Nanobody side chains at the sheet face of PilY

A tyrosine on a strand of the pilus assembly protein PilY, from Pseudomonadaceae, is the landmark of this binding site, with side chains of the nanobody's CDR3 loop gathered around it. All structures here are models, and the effects on binding are computed estimates that have not been tested by experiment.

Target sequence: MRIRLHLSLTALSLIFLSGLTHAATFEAVGTIDDVRLGQNLVVVEATTYALPNKTVINGTPAILQLKPGYLIGFSGAEASPHPIIESVYLYPDSVRRVEEGEQP

Starting nanobody: QWQLVESGGGLVQAGGSLRLSCTASGFTVSNFPMGWYRQTAGNEREWVALIPSSGKTNYADSVKGRFTISRDNAKNTVYLQMNSLKPEDTAVYYCTALEFRGLKFIGVYWGQGTPVTVSS

Predicted starting complex, target first:
Amino acid sequence: MRIRLHLSLTALSLIFLSGLTHAATFEAVGTIDDVRLGQNLVVVEATTYALPNKTVINGTPAILQLKPGYLIGFSGAEASPHPIIESVYLYPDSVRRVEEGEQP
Amino acid sequence: QWQLVESGGGLVQAGGSLRLSCTASGFTVSNFPMGWYRQTAGNEREWVALIPSSGKTNYADSVKGRFTISRDNAKNTVYLQMNSLKPEDTAVYYCTALEFRGLKFIGVYWGQGTPVTVSS
């Protein structure tokens, strides 16, 4: 009797673990089109992403550091209504390019 | 652990072509954003071309239509095909990779660079 219960629990555990390990993630690179600070949203090459304040660059919310024209590499999880960005790399030369273009 | 080795640089006349190669070890190139940067003698480092895991390529405006980034997953290699080369393309070219571990950005990896000289 114990062997049958053990096998059943093991099979159920594997099914649940398999479902948990299939959480959809993404990784992408793109140029920022728009930053919607009050909504915690960013638009990257026509796709809208959630960018929560807990997602930081050097301890500061990433959304406070991003501007249109910046190039980012990022990863996150698929979600509704928008995919959620969980980490960001800001390409430093894209910052310089935008800031130089903004100065007279 | 992660290593990037560039090759294919050299001296070429303006209007010519060159193909750079970047062979990766320690990871699979199709799983992470790969790219090429260049650095001119003026110490400005700039991105040139990027290929994320999706394969949607991005190019700096200065090279659009002349340069093509691609990858060969069987060789674990990323290429930069450079056509219609100009003297202003003279630089050291670096292969780069972004490491993400699940939902966390870990770091940027750089090769040692391969010099390209375009003579007029």

Numbering runs sequentially along each chain and follows no antibody scheme. The tyrosine is the target's Y89, which meets binder residues L98, F105 and V108. Also in CDR3, F100 rests against target E27, F74 and S75, and the loop's backbone hydrogen-bonds to target S75 and S87. CDR1 and CDR2 face the target strand carrying E27, A28 and V29, and CDR2 reaches a target loop at E45. The nanobody framework meets target L71, Y91 and the helical residues D93 and R96. Each design is made from, and compared with, the best one so far, called the parent sequence.

1. Problem: What does F100N, in CDR3, do to the starting nanobody? Solution: The design ranks far worse. The phenylalanine lies against target E27, F74 and S75, whereas with asparagine the complex cannot be modelled reliably. A short polar amide probably cannot cover this patch of sheet as a broad, nonpolar ring does. The starting nanobody remains the parent sequence.

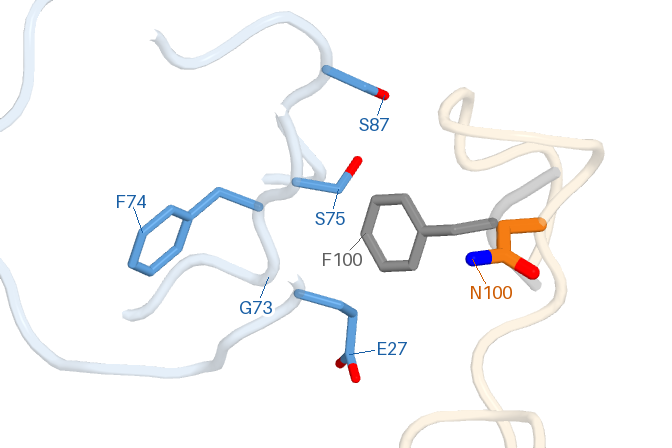
F100N is shown with the old side chain in gray, the new one in orange, and target E27, G73, F74, S75 and S87 in blue. Throughout, dashed lines are the polar contacts of just the one model drawn; a bond that most other predictions lack is treated as absent in the text.

2. Problem: How does F100E fare at the same position? Solution: Predicted binding is much weaker. Again no dependable arrangement of the two proteins emerges, so there are no new contacts to inspect. Glutamate might be repelled by target E27, but neutral asparagine also does badly, which makes loss of the ring's packing the simpler inference. F100 stays.

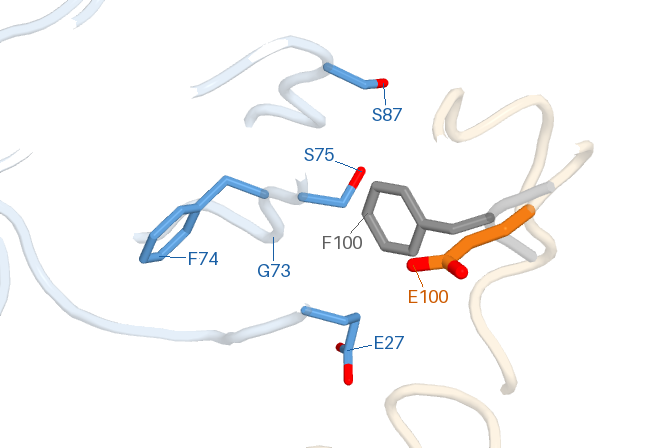
F100E is shown with target E27, G73, F74, S75 and S87.

3. Problem: What follows from P33I in CDR1? Solution: The modelled interface improves. Proline contacts target E27 and V29; isoleucine contacts only E27 in this model, while the binder's F100 gains a contact with target S87. Exchanging proline's ring for a branched side chain frees the backbone, which may let the neighboring loops settle better on the sheet. P33I enters the parent sequence.

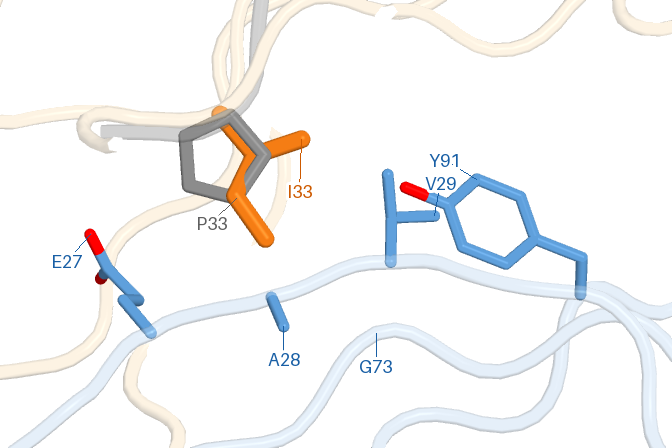
P33I appears beside target E27, A28, V29, G73 and Y91.

4. Problem: L98F puts an aromatic ring in CDR3; what is the result? Solution: The predicted effect is strongly negative. Phenylalanine touches target Y89 and Y91 just as leucine does, but the framework residue R45 loses its backbone hydrogen bond to target R96. The larger, stiffer side chain may shift the nanobody enough to disturb another part of the interface. The parent sequence keeps L98.

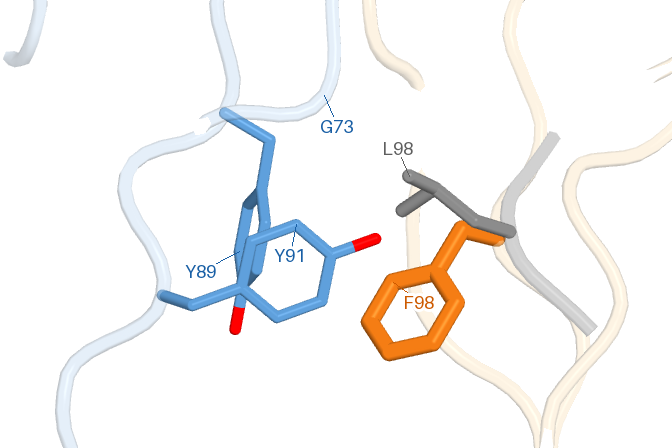
L98F is drawn with target G73, Y89 and Y91.

5. Problem: How does P52L, in CDR2, compare with the parent sequence? Solution: It ranks far worse. Proline sits against target V29, and the leucine design yields no trustworthy model of the complex. Leucine would ordinarily suit a valine neighbor, so the likely difficulty is a lack of room for its longer side chain. The replacement is dropped.

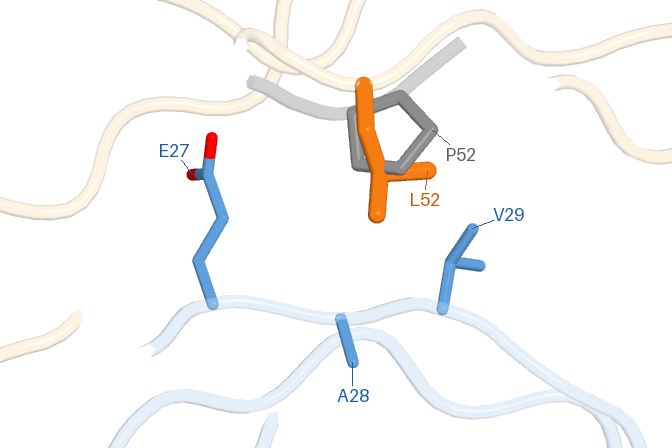
P52L is shown near target E27, A28 and V29.

6. Problem: What happens with L98W in CDR3? Solution: The modelled interface deteriorates sharply. Leucine fits against target Y89 and Y91, but with tryptophan the nanobody has no well-defined placement. Together with L98F, this suggests that the space beside the tyrosines is too tight for a large ring. L98 is retained.

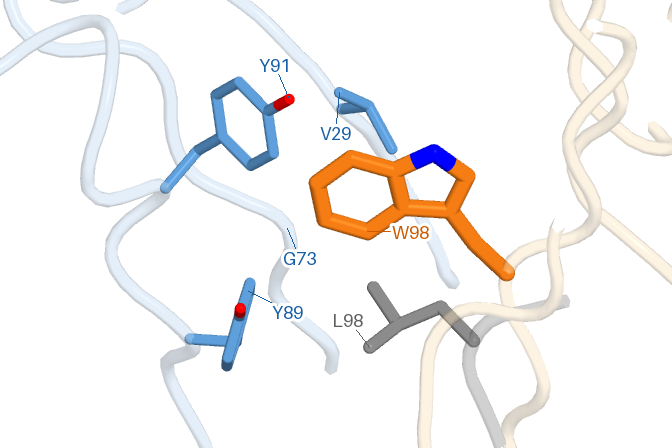
L98W appears with target V29, G73, Y89 and Y91.

7. Problem: What is the effect of L98R, which brings a flexible, charged side chain? Solution: Predicted binding is far weaker. Arginine preserves leucine's contacts with target Y89 and Y91 and adds a hydrogen bond to Y89. Elsewhere, however, binder Y37 and R45 lose their hydrogen bonds to target D93 and R96, respectively, and binder F100 loses contact with target S75. Accommodating the long side chain seems to cost more across the interface than the new bond returns. The parent sequence is unchanged.

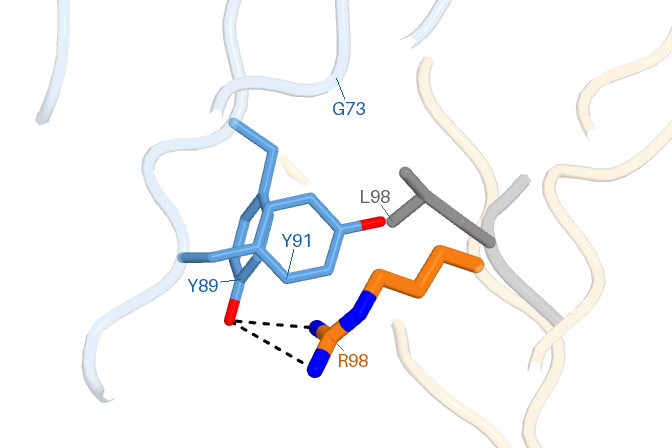
L98R is shown with target G73, Y89 and Y91.

8. Problem: Where does N31Y, in CDR1, rank? Solution: It ranks about level with the parent sequence. Asparagine and tyrosine alike only graze target E27, so the position appears too peripheral for the added ring to matter. N31 stays.

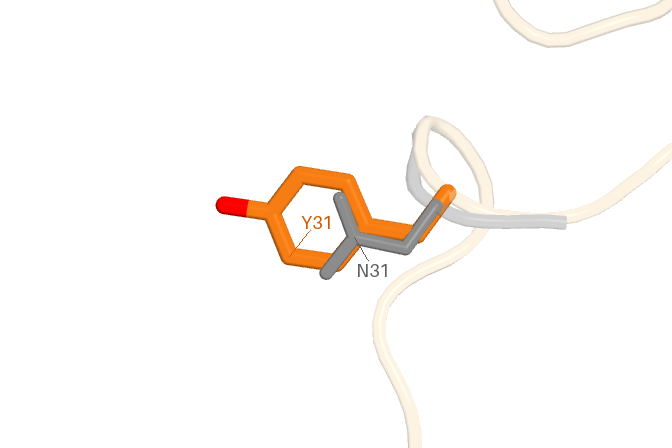
N31Y is shown with no target residue close enough to be drawn.

9. Problem: How does the interface respond to P52A in CDR2? Solution: The predicted effect is positive. Proline presses against target V29, whereas alanine only brushes it, so added contact is not the explanation. Given the result with leucine, a small residue here may let CDR2 lie more comfortably along the target strand. P52A joins P33I in the parent sequence.

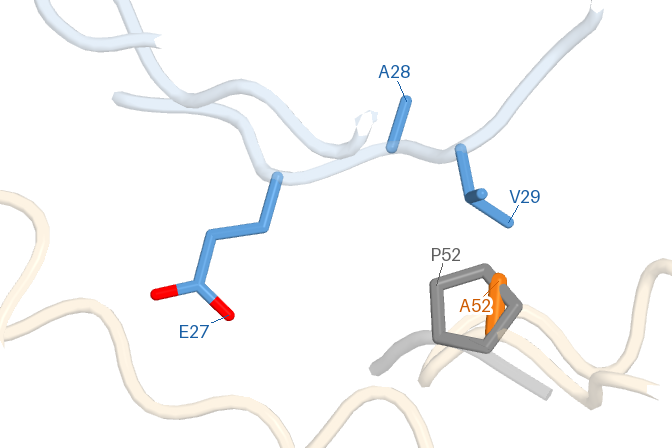
P52A is drawn beside target E27, A28 and V29.

10. Problem: What comes of L98Y in CDR3? Solution: The design ranks far worse. Leucine's fit against target Y89 and Y91 gives way to a complex too uncertain to interpret. Phenylalanine, tryptophan, arginine and tyrosine differ in polarity, but all are larger than leucine, so excess size is the likeliest common cause. L98 remains.

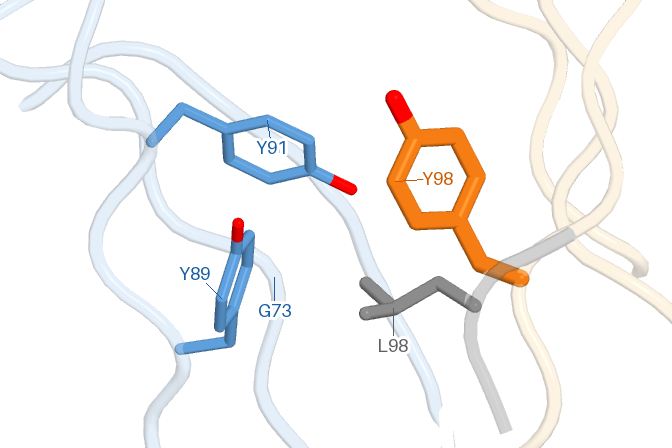
L98Y appears with target G73, Y89 and Y91.

11. Problem: What does F32H do in CDR1? Solution: Predicted binding is stronger. Phenylalanine has no consistent contact with the target, and histidine only just reaches target E27. Meanwhile binder I33 gains a contact with target A28, and binder K56 gains a hydrogen bond to the backbone of target V29. The benefit may therefore be indirect, with the smaller, more polar ring adjusting how CDR1 and CDR2 sit. F32H is carried forward.

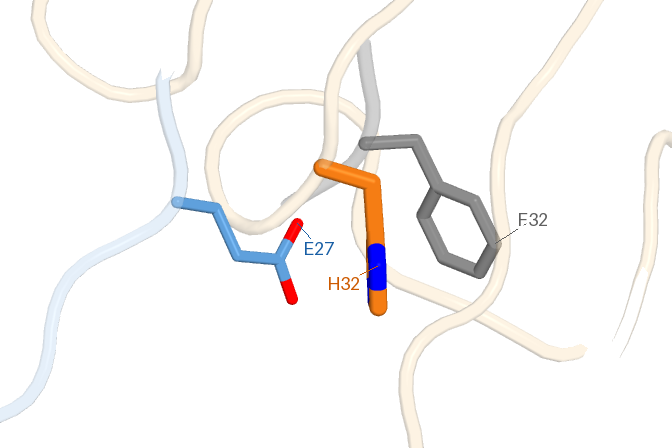
F32H is shown with target E27.

12. Problem: How does L103T, in CDR3, turn out? Solution: The modelled interface improves. Like leucine, threonine contacts target T25, S75, G76 and E86 and makes a backbone hydrogen bond to S87. It adds a hydrogen bond to E86, although the backbone bond to S75 disappears, as does the contact between binder F100 and target S87. A small side chain with a hydroxyl plausibly suits this mostly polar patch better than leucine's hydrocarbon. L103T enters the parent sequence.

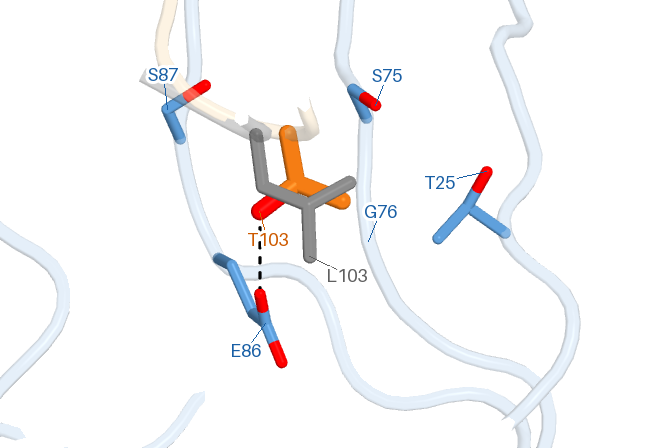
L103T is drawn among target T25, S75, G76, E86 and S87.

13. Problem: N58K adds a positive charge to CDR2; what follows? Solution: Predicted binding is essentially unchanged. Asparagine hydrogen-bonds to target E45. Lysine forms a salt bridge with E45, hydrogen-bonds to target T31 and lies against G30, E45 and L71, while the binder's E44 loses contact with target R96. That loss, along with the cost of stripping water from a flexible, charged side chain and fixing it in place, may cancel the gains. The parent sequence keeps N58.

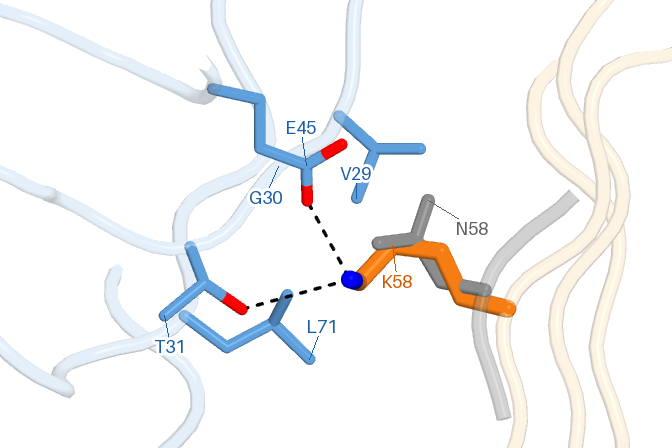
N58K appears with target V29, G30, T31, E45 and L71.

14. Problem: What happens when A52G removes the methyl group at this CDR2 position? Solution: The predicted effect is neutral. Both residues make only glancing contact with target V29, and binder I33 gains a backbone hydrogen bond to target E27 without an evident advantage. This fits the idea that position 52 mainly needs to be small. A52 is kept.

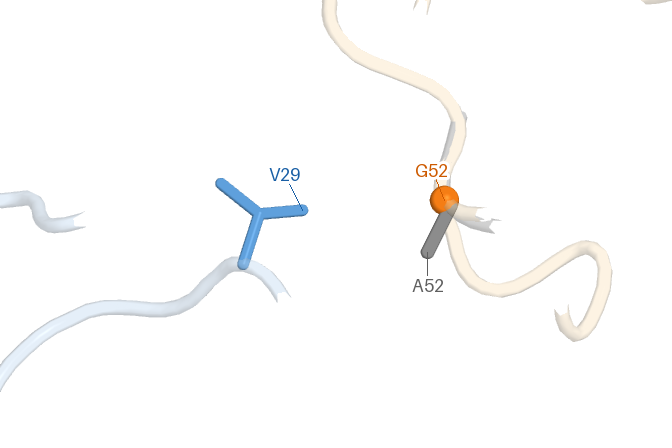
A52G is shown beside target V29.

15. Problem: How does S53H, also in CDR2, compare? Solution: The design ranks about the same. Serine hydrogen-bonds to target E27 in the starting model but scarcely reaches it in the parent sequence, and histidine makes no lasting target contact. There is apparently little here to lose. S53 stays.

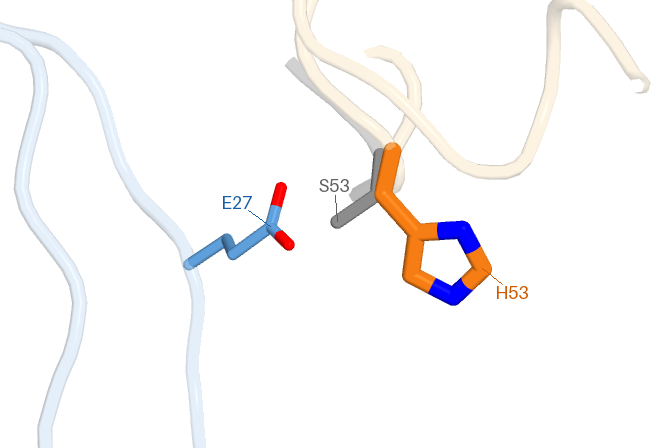
S53H is drawn with target E27.

16. Problem: What is the outcome of V108W in CDR3? Solution: Predicted binding is much weaker. Valine rests on target Y89, whereas the tryptophan design cannot be placed on the target with any certainty. The bulky indole probably crowds a tyrosine already flanked by binder L98 and F105. V108 is retained.

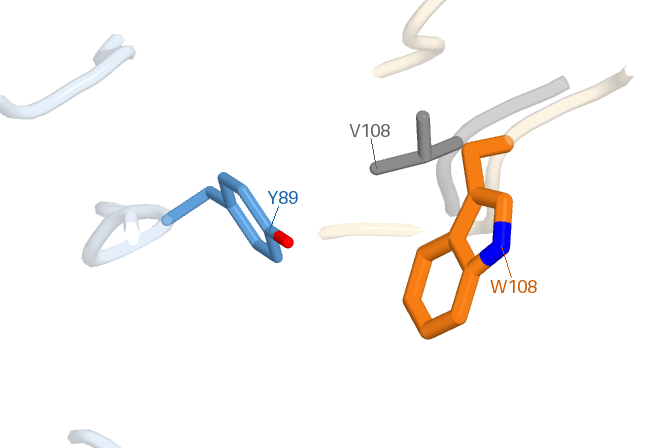
V108W is shown with target Y89.

The best design overall is F32H/P33I/P52A/L103T. It ranks far better than the starting nanobody, and its interface is predicted with confidence.

Final nanobody: QWQLVESGGGLVQAGGSLRLSCTASGFTVSNHIMGWYRQTAGNEREWVALIASSGKTNYADSVKGRFTISRDNAKNTVYLQMNSLKPEDTAVYYCTALEFRGTKFIGVYWGQGTPVTVSS

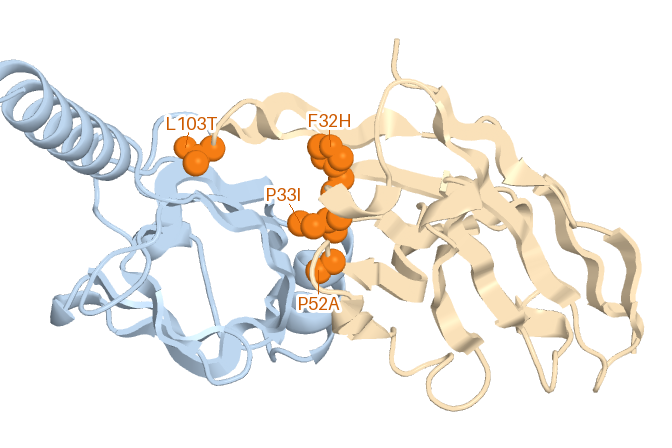
The whole final complex is shown with the target in pale blue, the binder in pale orange, and the side chains that differ from the start as orange spheres.

On this face of PilY, the predictions favor a CDR3 with closely fitted nonpolar side chains: leucine at 98 against target Y89 and Y91, compact valine at 108 against Y89, and phenylalanine at 100 over target E27, F74 and S75. At binder position 103 they prefer threonine, which can hydrogen-bond to target E86. Along the target strand from E27 to V29, they favor isoleucine over proline at binder position 33, alanine or glycine at 52, and histidine over phenylalanine at nearby 32.

Other contacts in the final model look worth preserving, although no replacement tests them directly. Binder F105 lies on target Y89 and makes a backbone hydrogen bond to S87, binder L50 covers target V29, L71 and Y91, and binder K56 pairs with target E45. Framework residues Y37, E44, R45 and W47 hold the target helix at D93 and R96.

Binder positions 31, 53 and 58 accept the replacements tried with no predicted gain, even where contacts are added. The changes that the predictions most disfavor are a polar or acidic side chain in place of the ring at 100, and extra bulk at 52, 98 or 108.